# Editing a nanobody against a Phyllobacteriaceae invasion protein

The target is an invasion protein from Phyllobacteriaceae, possibly one domain of it.

Target sequence: MPGGASALSETHGDWTVNCQISGTNKVCSLSHQQFNKRSNQRLLAIELSNKTGEDATGTLALPFGLALAKGVALTVDDQKLDGSLPFRTCQVIGCLVPVAFDANVTPLLKNGTTLKIDAFAADTGQVVTFSIPLNGFSGALARTAELLAN

Starting nanobody, numbered sequentially along the chain: QVQLVESGGGPVEAGGSLRLSCAASGRTSGLQLMAWFRQAPGKEREFLSVLLLNAGSTSIADSVKGRFTMSRDPAKITVYLQMNGLKPEDTAVYYCAASEFYFSWLVSSPGGYEDWGQGTQVTVSS

In silico complex, binder last:
Amino acid sequence: MPGGASALSETHGDWTVNCQISGTNKVCSLSHQQFNKRSNQRLLAIELSNKTGEDATGTLALPFGLALAKGVALTVDDQKLDGSLPFRTCQVIGCLVPVAFDANVTPLLKNGTTLKIDAFAADTGQVVTFSIPLNGFSGALARTAELLAN
Amino acid sequence: QVQLVESGGGPVEAGGSLRLSCAASGRTSGLQLMAWFRQAPGKEREFLSVLLLNAGSTSIADSVKGRFTMSRDPAKITVYLQMNGLKPEDTAVYYCAASEFYFSWLVSSPGGYEDWGQGTQVTVSS
Repeated sequence: MPGGASALSETHGDWTVNCQISGTNKVCSLSHQQFNKRSNQRLLAIELSNKTGEDATGTLALPFGLALAKGVALTVDDQKLDGSLPFRTCQVIGCLVPVAFDANVTPLLKNGTTLKIDAFAADTGQVVTFSIPLNGFSGALARTAELLAN
Repeated sequence: QVQLVESGGGPVEAGGSLRLSCAASGRTSGLQLMAWFRQAPGKEREFLSVLLLNAGSTSIADSVKGRFTMSRDPAKITVYLQMNGLKPEDTAVYYCAASEFYFSWLVSSPGGYEDWGQGTQVTVSS
């Protein structure tokens, strides 16, 4: 294990629960990632944590080349979520968007099929859509909350 | 920006104990993680522990498990590293780090953290 801490990784459909473990203490998250199969480079990641299973906060990492000033818009299936989310910064892993899903939004994710992310290409201004499957999201969220509570 | 100030370092005899503190100030509302690292002379920074701020949970690196414990003051953004059973090989500069971003594959890497304190020296004599 790089970094010297024990790890746990559990697959829930298209989502993974990951923990750094020290005895009974755990630091855990749920994540979804998409990779280029030929190069194994990460194309997209979303990493979320929660305490209760009723909300989730974290970070969305998107590819370079997007119009950062325009932010992103989120849609769960056909329901567009309120507001545009701003990019915070870009780092080696991508351009980062803080996300917070409260108790009004989280049920949509738990019961939904796809989280769509609309951004704009920096060069053309055209909409670029990313899709995150929600198969396993509810199980991963509940499991992460269960692990963090203990 | 976030400012991190470590304290509590100093000389200690082998087998002794120290408690390090790290106070965070500035734009702390977006922080997700706080962590402890150390760097011995001529070596890379070594991950020691991490705290997930929204859950209050911690994890300790295997190399110091059983001897080191991380905790926080819930009333303010201050974290602690309790170090017991200190050995000469624990001699290092101890750093506090913080991140607005939690990615599981970066948690034990210095590259996963944007904000760093200046460090506090711990010197363990035999």

Every structure and every effect on binding described here is a computed prediction, not a measurement.

## Round 1: L106P

The binder's Leu106, in CDR3, rests against target Ile93. With proline there, predicted affinity falls sharply, and no reliable binding pose emerges. Proline restricts the backbone and removes its NH, so it may distort the loop.

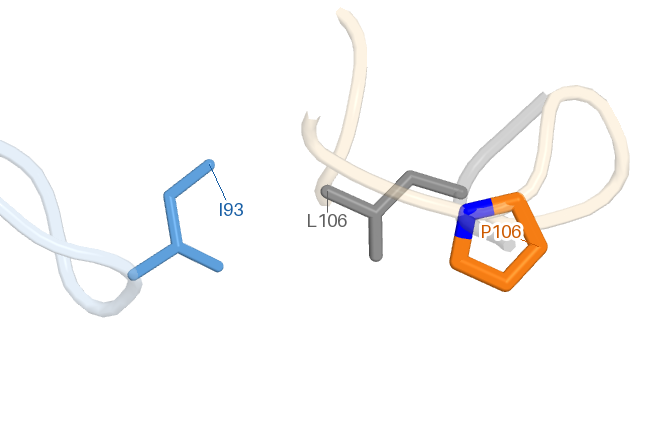
L106P overlaid on the parent's pose near target Ile93, with the old side chain gray, the new one orange and target residues blue. Dashes in these pictures mark polar contacts in a single prediction; the description keeps to bonds found in a majority of the models.

## Round 2: L52I

Leu52 in CDR2 makes hydrophobic contact with target Val27 and Leu148. The isoleucine variant is predicted to bind far worse, and its placement is uncertain. Size and hydrophobicity are preserved, so shape probably matters: isoleucine branches closer to the backbone.

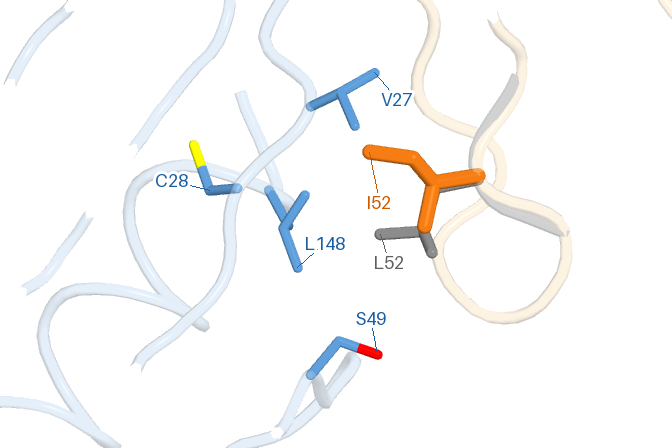
L52I overlaid on the parent's pose, beside target Val27 and Leu148.

## Round 3: F103S

Phe103 in CDR3 nestles among target Glu47, Thr59, Ala61, Ile93 and Leu96. The predicted effect of serine is strongly negative, with no convincing complex. A small polar side chain likely leaves this largely nonpolar patch unfilled.

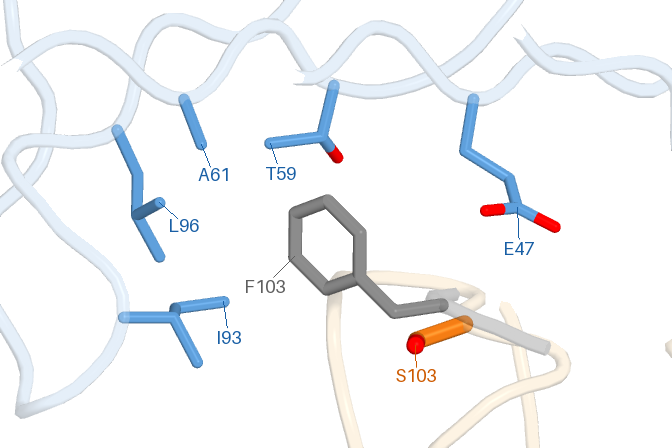
F103S overlaid on the parent's pose, among target Glu47, Thr59, Ala61, Ile93 and Leu96.

## Round 4: S59F

Ser59 in CDR2 lies against target Gln20 and Val27. Phenylalanine scores far below the parent, and the binder has no dependable pose. The ring may be too bulky for the space serine occupies.

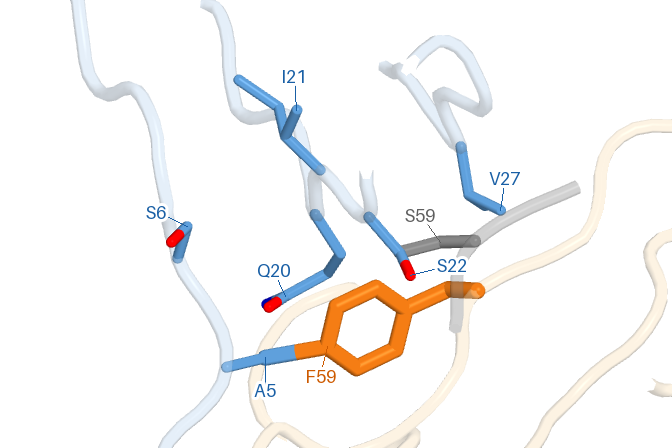
S59F with target Gln20, Ile21, Ser22 and Val27.

## Round 5: F103Y

This edit adds a hydroxyl to the binder's Phe103, whose target neighbors include Ala61, Ile93 and Leu96. Predicted binding is greatly reduced. There are no trustworthy new contacts to inspect, but a polar group at the ring's tip may be hard to bury here.

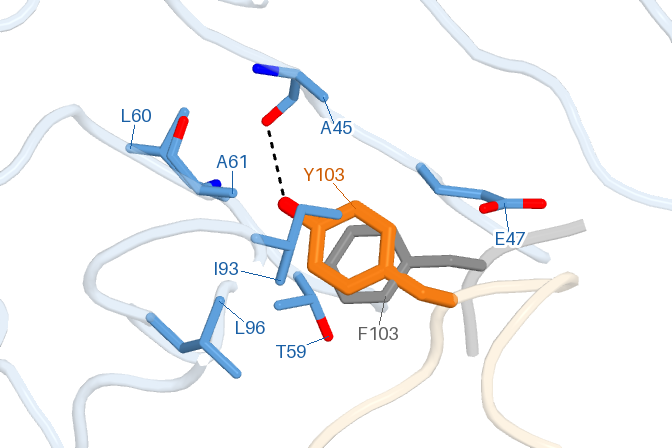
F103Y amid target Glu47, Thr59, Ala61, Ile93 and Leu96.

## Round 6: L52G

Glycine removes the CDR2 side chain that touches target Val27 and Leu148. Predicted affinity falls steeply, leaving the pose unresolved. Lost packing and a looser backbone could both contribute. Together with L52I, this suggests that the site favors leucine's particular shape.

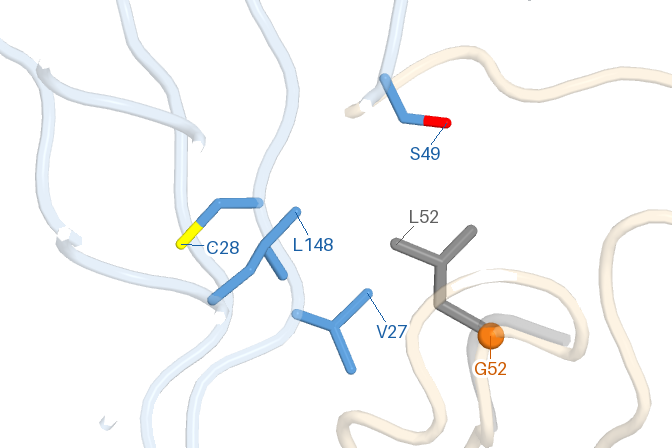
L52G overlaid on the parent's pose, near target Val27 and Leu148.

## Round 7: V107K

Val107 in CDR3 leans on target Gln20. With lysine, the design is predicted to bind much worse and cannot be placed reliably. A long, charged side chain is probably a poor substitute for compact nonpolar packing.

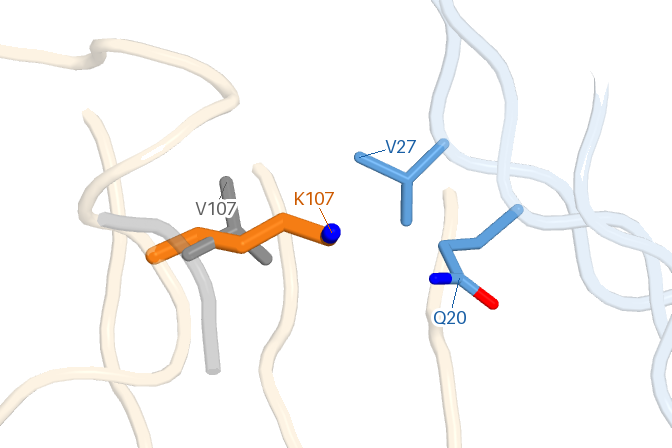
V107K beside target Gln20 and Val27.

## Round 8: S108Q

Ser108 in CDR3 touches Gly3, near the target's N-terminus. With glutamine, predicted affinity rises, and this variant becomes the parent.

Gln108 lies against target Gly4 and Ala5, and hydrogen-bonds to the Ala5 backbone and to Gln20. The binder's Ser104 also gains a backbone hydrogen bond to target Gln20, while framework Asp62 loses its packing against target Gly4 and Ala5. The longer side chain likely helps by bringing an amide, both donor and acceptor, to partners that serine cannot reach.

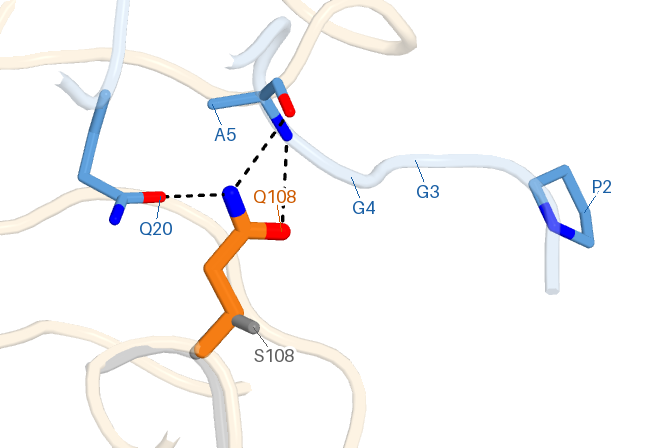
S108Q with target Gly3, Gly4, Ala5 and Gln20.

## Round 9: E114S

Glu114 in CDR3 hydrogen-bonds to target Gln91. The serine variant scores below the parent. Ser114 makes no lasting target contact, binder Phe101 loses its contact with Gln91, and binder Tyr102 loses a hydrogen bond to the target's Ser29 backbone. Serine seems too short to maintain a link that may also steady the loop.

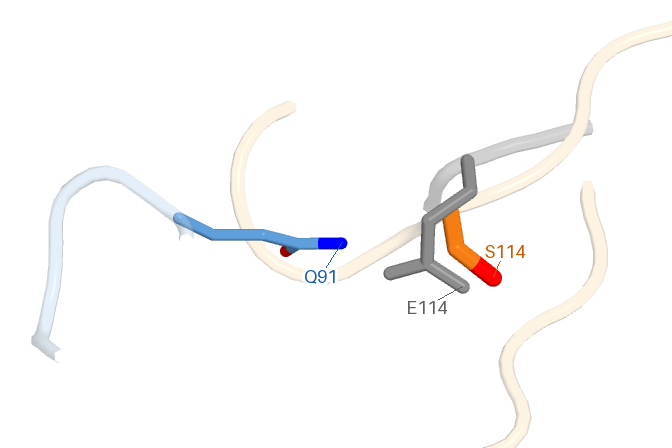
E114S next to target Gln91.

## Round 10: V107Q

Glutamine replaces the binder's Val107, which sits against target Gln20. Predicted binding is heavily reduced, with no well-defined pose. Since neutral glutamine fares like lysine, charge alone is an unlikely cause. The position appears to prefer something short, branched and nonpolar.

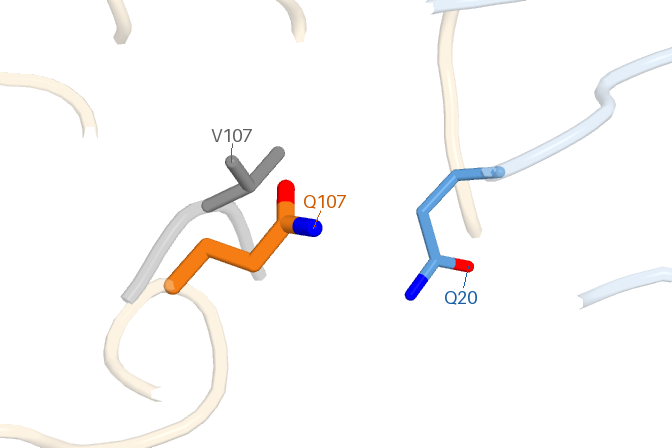
V107Q next to target Gln20.

## Round 11: E100V

Glu100 in CDR3 forms a salt bridge with target Arg88. Valine has a large negative predicted effect. It still touches Arg88 but cannot pair with its charge, which is probably part of the cost. Binder Tyr102 also loses its packing and hydrogen bond with target Cys28.

Binder Trp105 gains contact with target Ala45, and Arg27 in CDR1 no longer sits near the like charge of Arg88, but these changes evidently do not compensate.

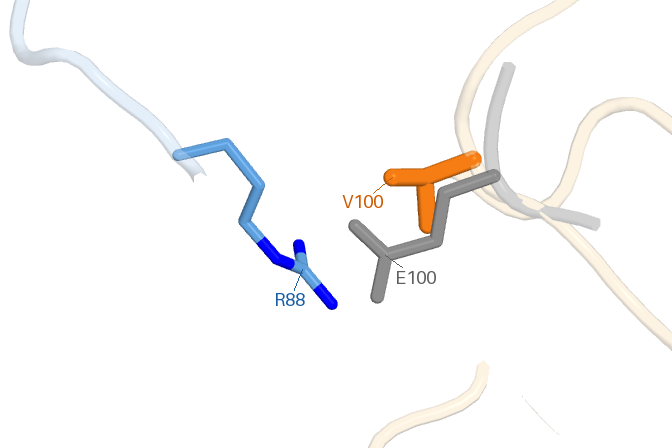
E100V beside target Arg88.

## Round 12: S104Y

Ser104 in CDR3 touches target Asn18 and hydrogen-bonds to Glu47, while its backbone bonds to target Gln20 and Glu47. Predicted binding is improved with tyrosine, so the edit joins S108Q in the parent.

Tyr104 keeps both backbone bonds and the Asn18 contact. It trades the side-chain bond to Glu47 for one to target Gln33, and adds packing against target Ser31 and Glu47. The gain plausibly comes from a ring that covers more of the target's strands while still offering a hydroxyl.

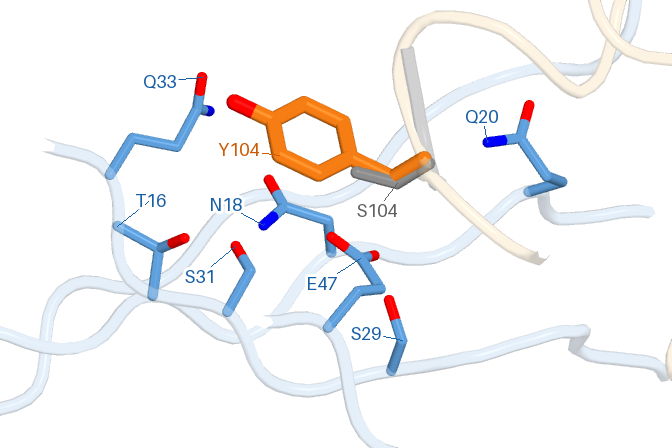
S104Y with target Asn18, Gln20, Ser31, Gln33 and Glu47.

## Round 13: Y104D

Aspartate replaces the binder's new Tyr104, which covers target Asn18, Ser31 and Glu47 and bonds to Gln33. The variant scores far below the parent and has no credible pose. Removing the ring while placing a negative charge near Glu47 is a likely double penalty.

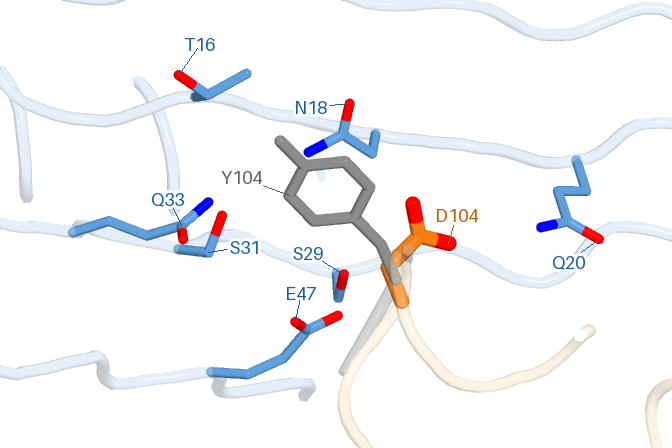
Y104D among target Asn18, Ser31, Gln33 and Glu47.

## Round 14: E100D

This edit shortens the binder's Glu100, the salt-bridge partner of target Arg88, by one methylene. Predicted affinity falls a long way.

Asp100 keeps the salt bridge, but three other contacts disappear: binder Phe101 with target Gln91, binder Tyr102 with the target's Ser29 backbone, and binder Gln108 with target Gly4. Perhaps the loop shifts to let the shorter acid reach. Read alongside E100V, this suggests that both length and charge matter.

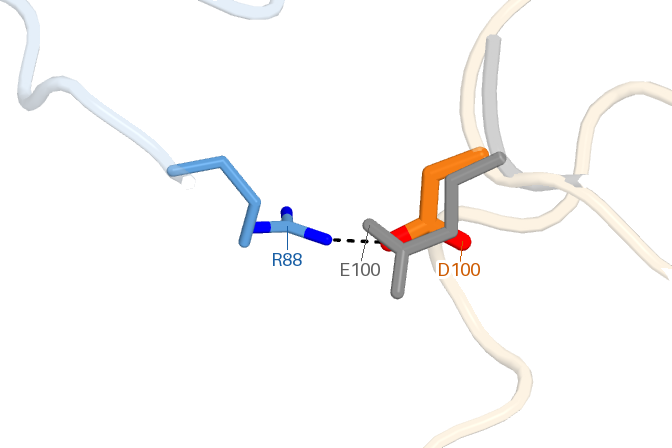
E100D beside target Arg88.

## Round 15: F103W

Tryptophan enlarges the binder's Phe103, which contacts target Glu47, Thr59, Ala61, Ile93 and Leu96. Predicted binding is essentially unchanged, and the parent keeps phenylalanine. Trp103 adds target Ala45 and Ile46 but loses Leu96, apparently an even trade. The patch seems to accept a large aromatic ring, though not tyrosine's hydroxyl.

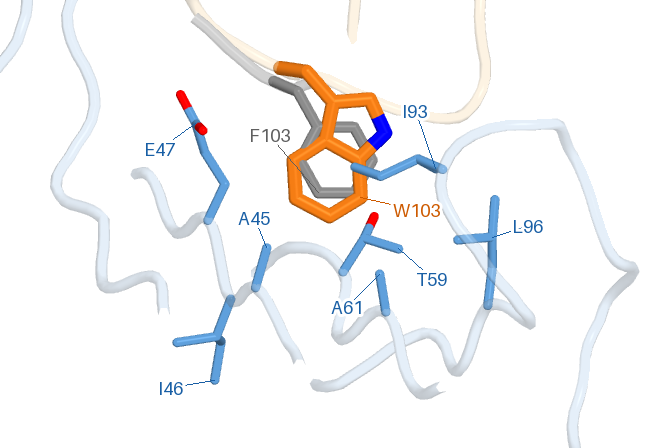
F103W with target Ala45, Ile46, Glu47, Thr59, Ala61, Ile93 and Leu96.

## The best design and what the target wants

The best design is S108Q+S104Y, which has a confidently modelled interface and is predicted to bind better than the starting nanobody.

Final sequence: QVQLVESGGGPVEAGGSLRLSCAASGRTSGLQLMAWFRQAPGKEREFLSVLLLNAGSTSIADSVKGRFTMSRDPAKITVYLQMNGLKPEDTAVYYCAASEFYFYWLVQSPGGYEDWGQGTQVTVSS

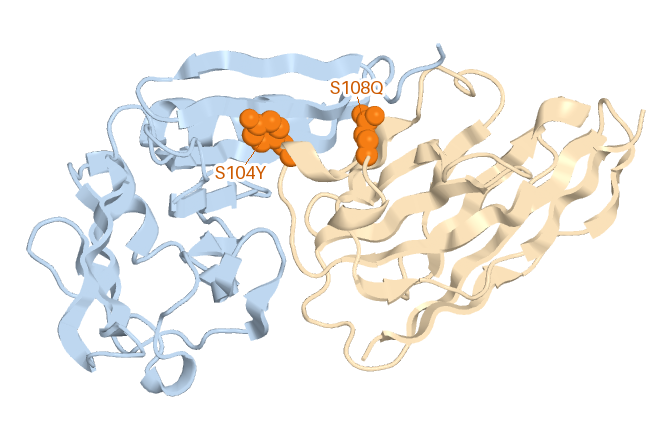
The final complex, with the target pale blue, the binder pale orange and the S104Y and S108Q side chains as orange spheres.

CDR3 carries most of the modelled interface. The predictions favor glutamate at binder position 100 to meet target Arg88, and at 114 to reach target Gln91. They favor phenylalanine or tryptophan at 103 and a compact valine at 107. Both gains replace a serine with a larger side chain that packs and hydrogen-bonds: tyrosine at 104 and glutamine at 108. The binder's Phe101, Tyr102 and Trp105 also contact the target, but no edit tests them. In CDR2, the predictions favor leucine at 52 and a small serine at 59, both against target Val27.

On the binder, the predictions argue against proline at 106, long polar side chains at 107, serine or tyrosine at 103, aspartate at 104, serine at 114, glycine at 52 and a bulky ring at 59. Even the conservative-looking L52I and E100D carry large predicted costs, so this target appears to need the shape and reach of a side chain matched as closely as its chemistry.